# Side-chain edits in a minibinder against ribonuclease VapC

The binder covered a mostly helical surface of the bacterial ribonuclease VapC, where nonpolar side chains lay among small polar residues and charged groups. The binder itself was a helical miniprotein of 70 residues.

Target sequence: MKLLLDTNVISDARLKRSSALMSWLAGQEIGNLALSVITMLELERGVRRKERTDSSGARPLRLWLEQDVRPMFEGRLLPVDEPTAITAAGLHIPDPLPEMDALIASTAIVRDLVLVTRNVRDFQRTGVRLLNPWESAS

Starting binder sequence: SPLSEAFRLLMELLRLVEEGASDAALQAKFREAKRGYERVMREIGPGKAGAILLRWYFEYFASDPLFSHR

Here is the predicted structure of the unmutated complex.
Amino acid sequence: MKLLLDTNVISDARLKRSSALMSWLAGQEIGNLALSVITMLELERGVRRKERTDSSGARPLRLWLEQDVRPMFEGRLLPVDEPTAITAAGLHIPDPLPEMDALIASTAIVRDLVLVTRNVRDFQRTGVRLLNPWESAS
Amino acid sequence: SPLSEAFRLLMELLRLVEEGASDAALQAKFREAKRGYERVMREIGPGKAGAILLRWYFEYFASDPLFSHR
């Protein structure tokens, strides 16, 4: 495992909107890719929100989460353990950041992973190693 | 392995697209990649993690009109 994928990487891969992202993904060995349980929380929450407002339109999203994402990352879904939680606490000092971002960044830091995200600015002050496949694709 | 071969064929297709290969050359490579993809679906199965990623990559190409109506 070398790379921790942010939620927007997985969401945008489903939509197939970026040739840069798809080319980057195609070059990766699946065993090197991991997700945080925080990403699963965000994906599940998003699916549940869509189901509440548009149940028929949400069905492809639910199937994608259950039939694609969950099986793809089985065994590579990283928990928030005590070292991760302690590291995340430190990221809030001197200035807080969004809780979910702190937990995702801390997971990458503790496990010596590169955080793959579109939103490098959201994470820049955490010291986590970053990769943006939308802008760095080549 | 069938999985590695299928990924290799799709990466070759991407390279041909980036090089500006003819439509005929792209379509021929896609047919080859499709056969490799179908082999993975038969021999490995659609539910394995590598096969799911392969399907995402294959579908990226298959959505292009050049390839989508064979």
């Amino acid at each position: 495992m070398k790379l921790l994928l942010d939620t927007n990487v997985i969401s945008d891969a489903r939509l197939k909107r970026s040739s840069a992202l798809m080319s980057w993904l195609a070059g990766q060995e699946i065993g090197n890719l991991a997700l945080s349980v925080i990403t699963m929380l965000e994906l599940e929450r998003g699916v549940r929100r869509k189901e509440r407002t548009d149940s028929s339109g949400a069905r492809p999203l639910r199937l994608w989460l259950e039939q694609d994402v969950r099986p793809m990352f089985e065994g590579r879904l990283l928990p928030v353990d005590e070292p991760t939680a302690i590291t995340a606490a430190g990221l809030h000092i001197p200035d807080p950041l969004p809780e979910m971002d702190a937990l995702i960044a801390s997971t990458a830091i503790v496990r010596d992973l590169v955080l793959v995200t579109r939103n490098v600015r959201d994470f820049q002050r955490t010291g986590v190693r970053l990769l943006n496949p939308w802008e760095s694709a080549s | 392995s069938p999985l590695s071969e299928a990924f290799r064929l799709l990466m070759e297709l991407l390279r041909l697209v980036e090089e500006g290969a003819s439509d005929a050359a792209l379509q021929a490579k896609f047919r080859e990649a499709k056969r490799g993809y179908e082999r993975v679906m038969r021999e490995i199965g659609p539910g394995k993690a590598g096969a799911i990623l392969l399907r995402w990559y294959f579908e990226y190409f298959a959505s292009d009109p050049l390839f989508s109506h064979r």

Each candidate was made from the working design, meaning the best sequence up to that point, and was compared with it. All structures and outcomes were computed predictions rather than measurements, and real binding may differ.

## Candidate 1

Two edits were made in binder helix 3: I to T at position 52 and E to R at position 59. The isoleucine had rested against target D68 and M72, and the glutamate had formed a salt bridge with target K16. Carrying both edits, the modelled complex appeared less stable than that of the working design. The binder could not be placed reliably. Loss of nonpolar surface and a positive charge facing target K16 were both plausible causes.

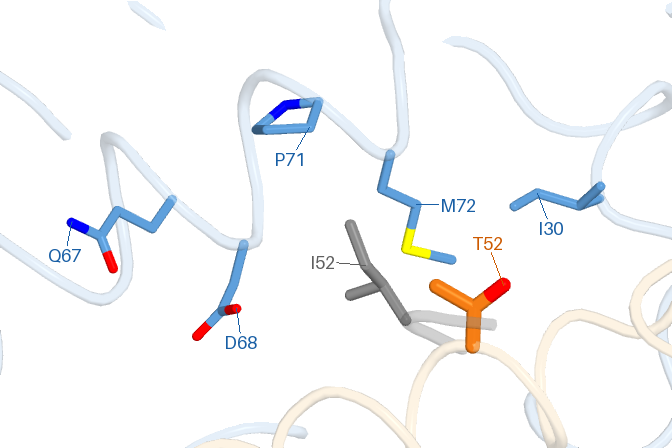
I to T at binder position 52, with the old side chain in gray, the new one in orange, and target residues including D68, P71 and M72 in blue. Throughout, dashed lines are the polar contacts of just the one model drawn; the text follows the consensus of the predictions, so the two can differ.

## Candidate 2

The edit was R to K at position 55 in helix 3, where the arginine had formed a salt bridge with target D68. The result was predicted to be a poorer binder than the working design, and its pose was uncertain. Lysine retained the charge, which suggested that arginine's longer reach or its broad, hydrogen-bonding guanidinium group mattered.

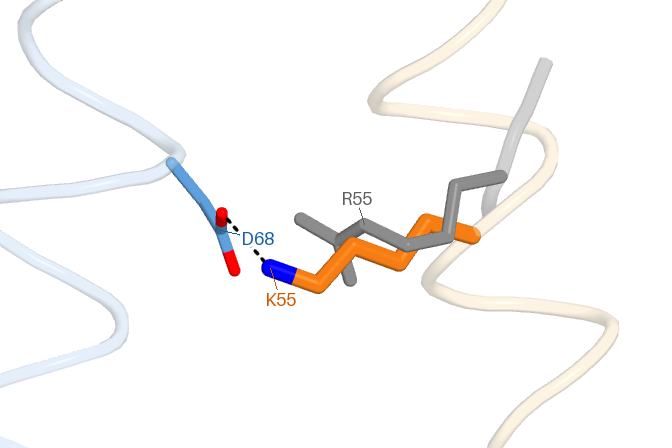
R to K at binder position 55, beside target D68.

## Candidate 3

I to K at position 52 replaced the side chain lying against target D68 and M72. With this edit, contact with the target was expected to weaken. No dependable binding geometry emerged. Although lysine could in principle pair with the aspartate, a flexible, charged chain was probably a poor substitute for a branched hydrocarbon next to the methionine.

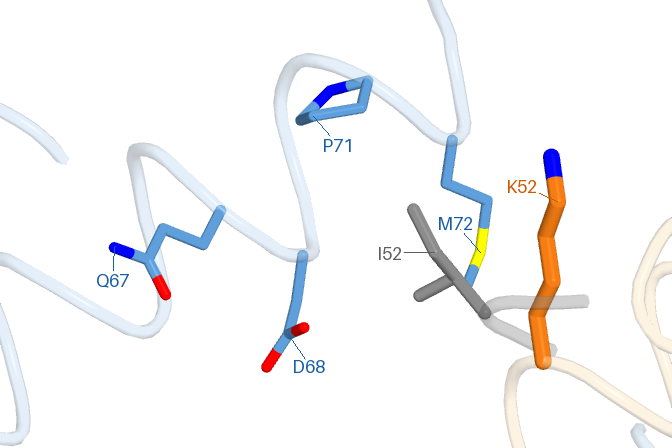
I to K at binder position 52, with target Q67, D68, P71 and M72.

## Candidate 4

E to H at position 59 exchanged the glutamate that had touched target K16 and paired with its charge. With histidine there, the predicted complex looked less stable than that of the working design. Its contacts could not be assigned with confidence. Histidine is mostly uncharged at neutral pH and presumably could not replace the salt bridge.

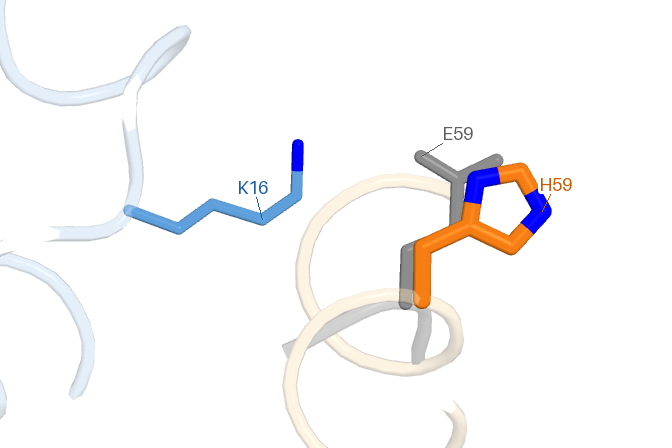
E to H at binder position 59, overlaid on the working design's pose near target K16.

## Candidate 5

This candidate carried R to H at position 55, replacing the salt-bridge partner of target D68. It was computed to bind less well than the working design and had no well-defined placement. Histidine offered neither the length nor the dependable charge of arginine. Together with the lysine result, this pointed to a specific preference for arginine.

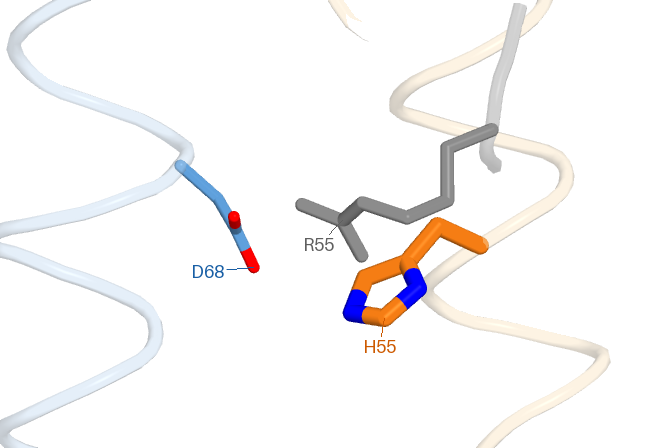
R to H at binder position 55, beside target D68.

## Candidate 6

I to V at position 52 shortened the side chain touching target D68 and M72 by one carbon. Once the edit was applied, the association was predicted to weaken, and the binder's position became unclear. Valine is also nonpolar and branched, so the site seemed to need the full reach of isoleucine as well as its hydrophobicity.

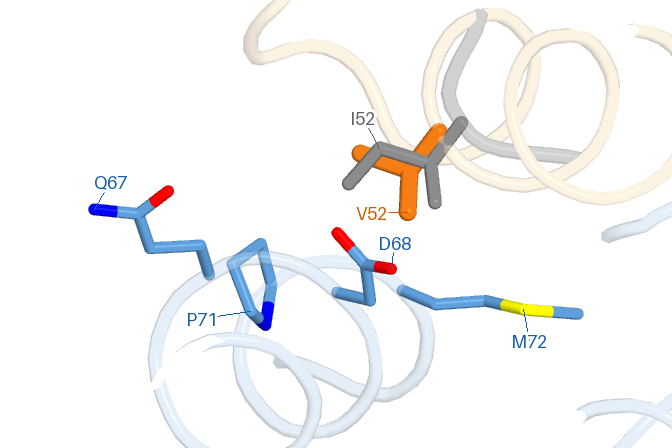
I to V at binder position 52, with target Q67, D68, P71 and M72.

## Candidate 7

L to S at position 14 in helix 1 was combined with A to M at position 49 in helix 3. The leucine had contacted target S23, and the alanine target M72. Carrying the pair, the computed complex appeared less stable than that of the working design. There was no trustworthy pose to inspect. Serine may have covered too little surface, or methionine may have crowded its site.

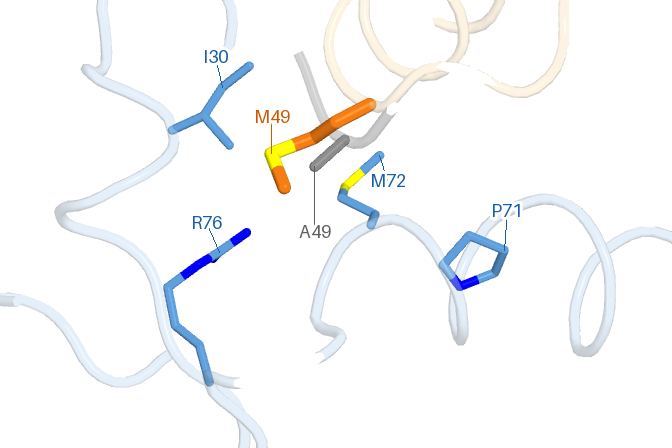
A to M at binder position 49, with target I30, P71, M72 and R76.

## Candidate 8

The edits were G to I at position 50 and W to K at position 56, both in helix 3. The glycine had only grazed target I30, whereas the tryptophan had nestled among target A13, W64, D68, V69 and M72 and hydrogen-bonded to the aspartate. The prediction was for a poorer binder, so the starting sequence remained the working design. The binding arrangement was unresolved. Losing the large indole ring was a likely cause, though added bulk at position 50 could have contributed.

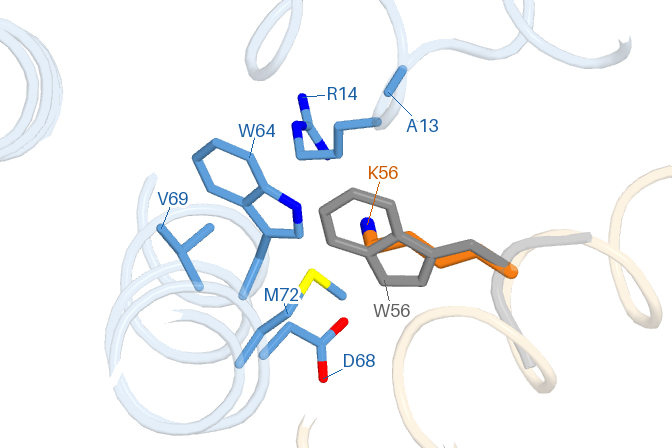
W to K at binder position 56, overlaid on the working design's pose among target A13, W64, D68, V69 and M72.

## Candidate 9

Y to V at position 57 in helix 3 replaced an aromatic residue that had leaned on target A26. With this edit, contact with the target was expected to strengthen greatly, and the candidate became the working design. Valine touched the same alanine, so that contact alone did not explain the gain. A compact side chain may have let the helix settle where tyrosine had been too bulky.

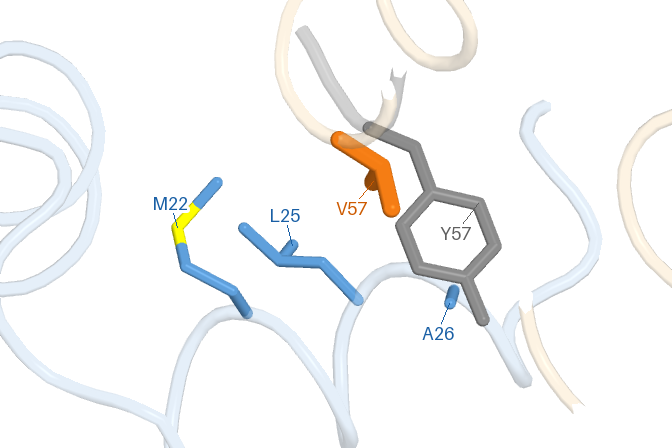
Y to V at binder position 57, with target M22, L25 and A26.

## Candidate 10

The edit was A to R at position 49, where the alanine had sat against target M72. With arginine, the modelled complex appeared less stable than that of the working design. The new side chain touched target I30 and M72 and hydrogen-bonded to the backbone of target E74, but it also approached target R76. Binder I52 lost contact with target P71. Repulsion between the arginines and disturbed packing nearby probably outweighed the added interactions.

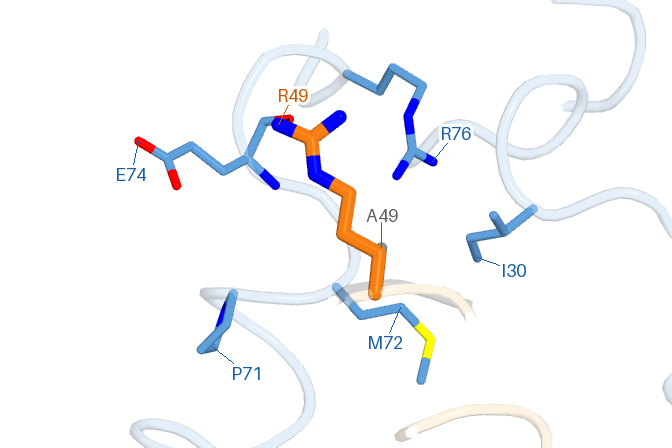
A to R at binder position 49, with target I30, P71, M72, E74 and R76.

## Candidate 11

A to R at position 28 in helix 2 accompanied A to P at position 49. The first alanine had made no consistent contact with the target, and the second had touched target M72. This was predicted to be a better binder than the working design, and both edits were carried forward. Binder R28 likewise had no regular partner, while binder P49 still met target M72. Proline may have stiffened the beginning of helix 3, but its effect could not be separated from that of the arginine.

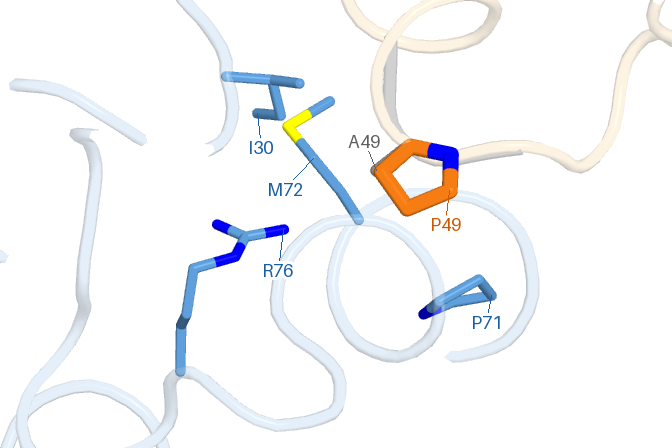
A to P at binder position 49, with target I30, P71, M72 and R76.

## Candidate 12

P to Y at position 49 was paired with W to V at position 56. The proline had contacted target M72, and the tryptophan had occupied the site lined by target A13, W64, D68, V69 and M72. With both edits, binding was expected to weaken sharply, and no reliable pose was obtained. Valine could supply neither tryptophan's broad surface nor its side-chain hydrogen bond, and tyrosine may have been too large for position 49. Either could have caused the decline.

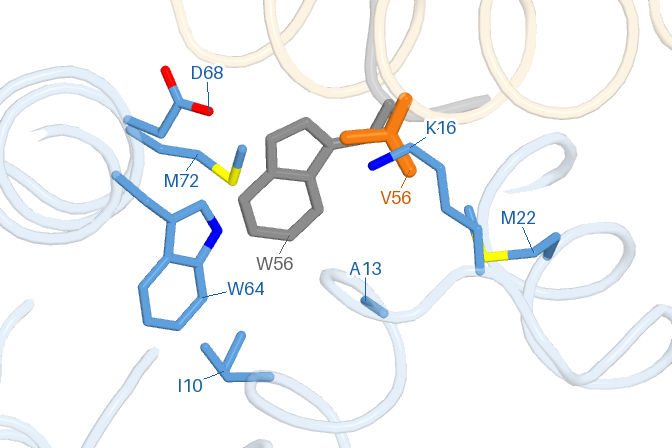
W to V at binder position 56, overlaid on the working design's pose near target A13, W64, D68 and M72.

## Candidate 13

L to F at position 14 enlarged the helix 1 residue lying on target S23. Carrying phenylalanine, the predicted complex appeared more stable, and this candidate became the working design. The ring reached target M22 as well as S23, although binder V57 lost a contact with target L25. A wider nonpolar face probably covered this part of the target helix more effectively.

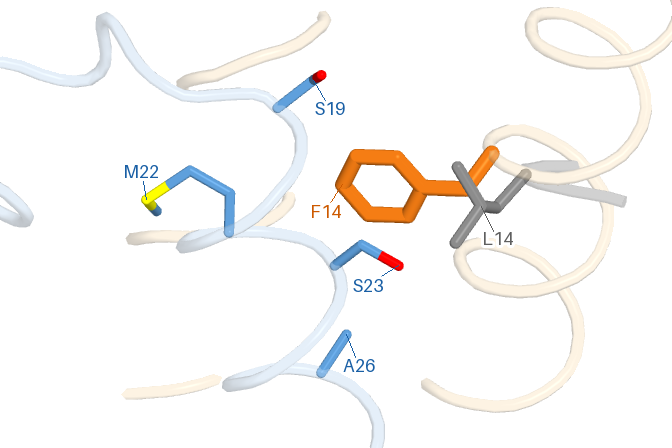
L to F at binder position 14, with target S19, M22, S23 and A26.

## Candidate 14

The edits were M to R at position 11 in helix 1 and R to L at position 70 in the terminal loop. The methionine had touched target A26 and G27, while the terminal arginine had no lasting target contact. The candidate was computed to bind better than the working design, and both edits were kept.

Binder R11 lay against target A26 and hydrogen-bonded to its backbone, and binder L70 found no steady partner. Binder F14 also gained target A26, and binder V57 regained target L25. Closer seating around these residues may have explained the improvement, but neither edit was tested alone.

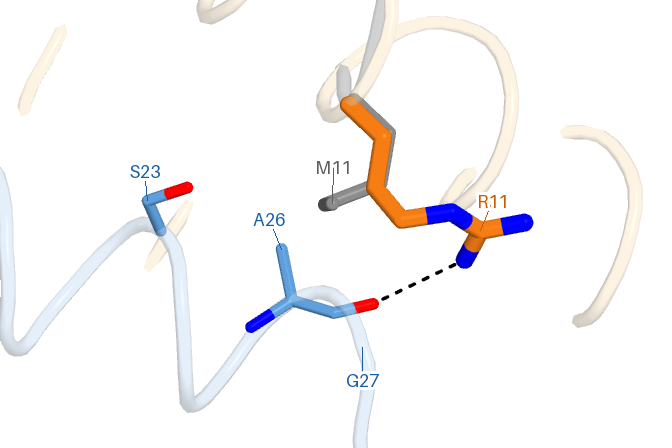
M to R at binder position 11, with target S23, A26 and G27.

## Candidate 15

F to L at position 14 was combined with I to P at position 52. The phenylalanine had spanned target S19, M22, S23 and A26, and the isoleucine target D68, P71 and M72. With these edits, contact with the target was expected to weaken greatly.

Leucine retained only target S23, and the new proline only target D68 and M72. Binder P49 lost target I30 and M72, binder V57 lost target L25, and binder L53 picked up target M72. Proline lacks the backbone hydrogen-bond donor that a helix interior needs, so it may have distorted helix 3 and compounded the loss of the aromatic ring.

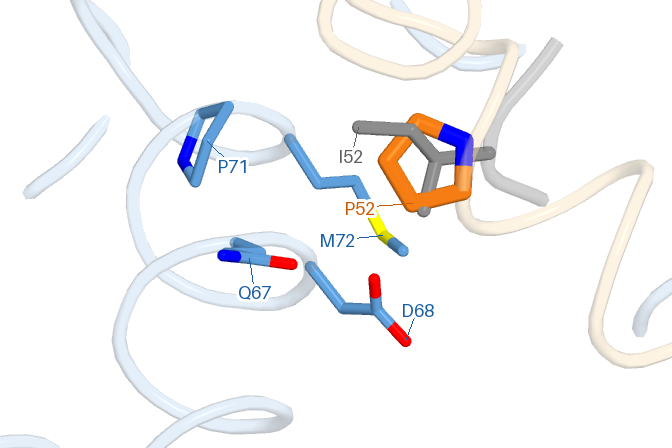
I to P at binder position 52, with target Q67, D68, P71 and M72.

## Candidate 16

F to R at position 14 replaced the ring covering target S19, M22, S23 and A26. Carrying this edit, the modelled complex appeared far less stable than that of the working design. Arginine touched target S23 and hydrogen-bonded both to it and to the backbone of target S19, but no longer met target M22 or A26. Hydrogen bonds that must compete with water probably could not repay the lost nonpolar contact.

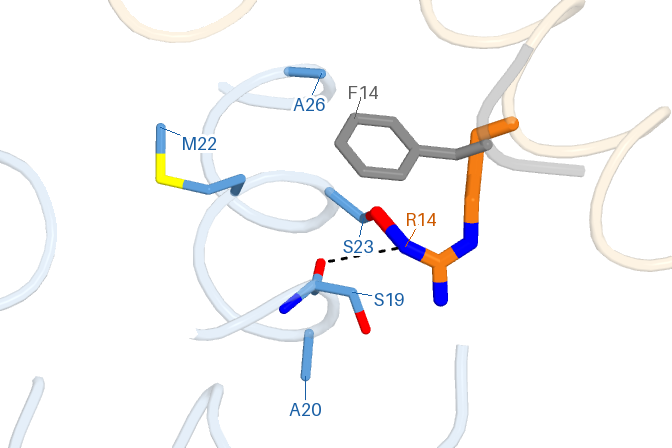
F to R at binder position 14, with target S19, M22, S23 and A26.

## Candidate 17

Helix 1 received F to W at position 7 and F to Q at position 14. Both phenylalanines had touched target A26, and the second had also covered target S19, M22 and S23. The result was predicted to be a much poorer binder than the working design. Tryptophan kept target A26, glutamine touched and hydrogen-bonded to target S23 alone, and binder P49 lost target I30. The resemblance to candidate 16 implicated a polar residue at position 14, although an effect of tryptophan could not be excluded.

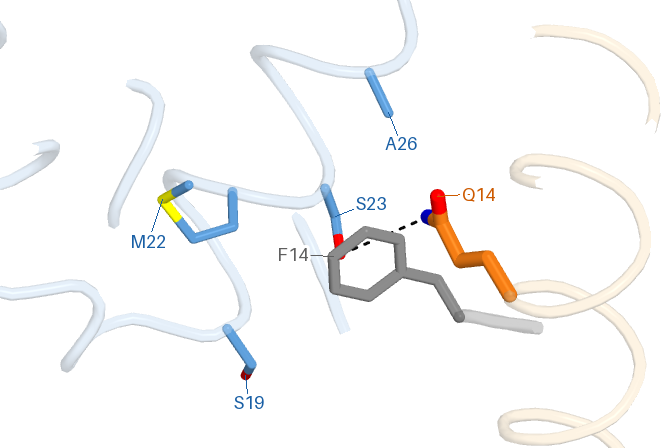
F to Q at binder position 14, with target S19, M22, S23 and A26.

## Candidate 18

R to Q at position 11 replaced the arginine that had rested on target A26 and hydrogen-bonded to its backbone. With this edit, binding was expected to persist about unchanged, and the working design was retained. Glutamine still touched the alanine but lacked the hydrogen bond, and binder V57 lost target L25. Neither that bond nor the positive charge therefore seemed essential.

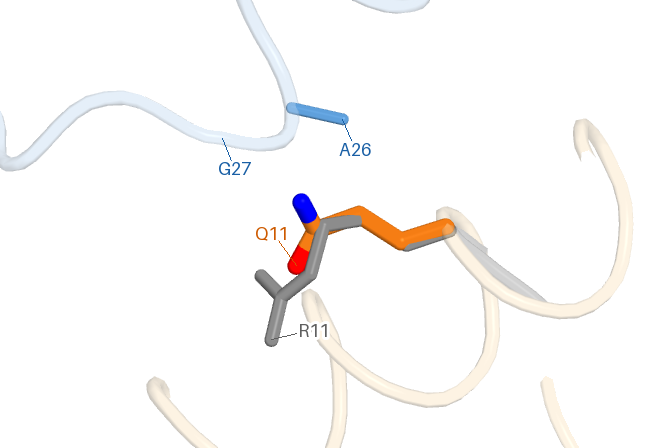
R to Q at binder position 11, with target A26 and G27.

## Candidate 19

The edit was F to M at position 7, where the ring had contacted target A26. Carrying methionine, the computed complex appeared about as stable as that of the working design, and the edit was not adopted. Methionine met the same alanine, suggesting that a flexible nonpolar chain could serve here as well as an aromatic one.

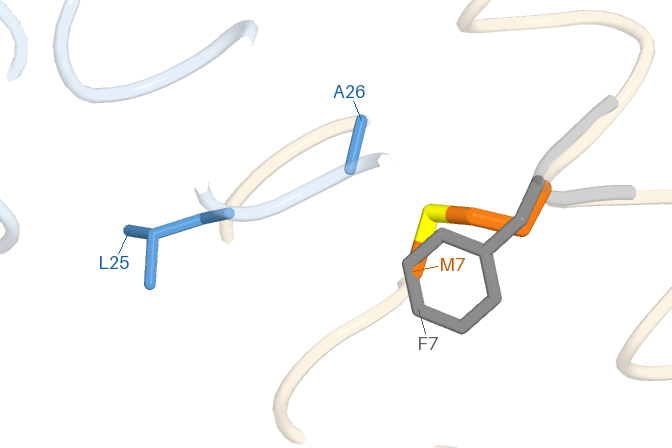
F to M at binder position 7, with target L25 and A26.

## The resulting design

Candidate 14 was the best design overall and was predicted to bind far better than the starting sequence, with a confidently modelled interface. It differed from the start at binder R11, F14, R28, P49, V57 and L70.

Final binder sequence: SPLSEAFRLLRELFRLVEEGASDAALQRKFREAKRGYERVMREIGPGKPGAILLRWVFEYFASDPLFSHL

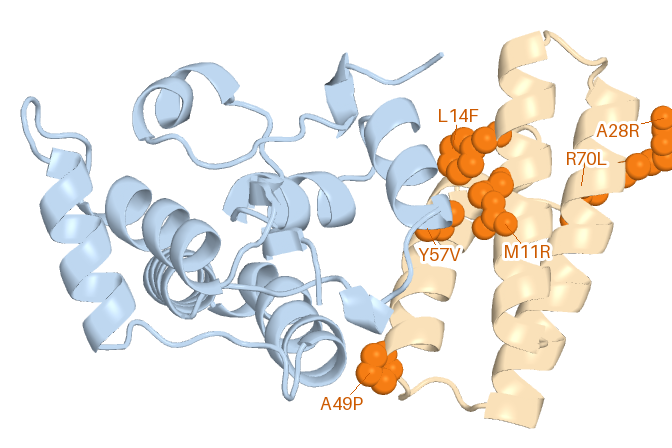
The whole final complex, with the target in pale blue, the binder in pale orange, and side chains that differ from the start as orange spheres.

## What the predictions favored against VapC

The predictions favored a nonpolar core on binder helix 3, supported by matched charges. Binder W56 filled the site formed by target A13, W64, D68, V69 and M72, and both candidates that replaced it fared worse, though each carried a second edit. Position 52 favored isoleucine against target D68, P71 and M72, with even valine falling short. Binder R55 paired with target D68, and binder E59 with target K16. Compact valine was strongly preferred to tyrosine at position 57, facing target L25 and A26. Position 49 accommodated alanine or proline beside target M72. Binder L53 and Y60 completed this face but were never varied.

On helix 1, the predictions favored phenylalanine at position 14, spread across target S19, M22, S23 and A26. The other positions near target A26 were more tolerant, accepting phenylalanine or methionine at 7 and arginine or glutamine at 11.

The predictions argued against polar residues at position 14, a shorter, charged or helix-breaking residue at 52, and substitutions in either salt bridge. They also disfavored a long, positively charged side chain at position 49, close to target R76. At both 14 and 49, extra hydrogen bonds did not improve predicted binding when they came with lost nonpolar contact or a nearby like charge.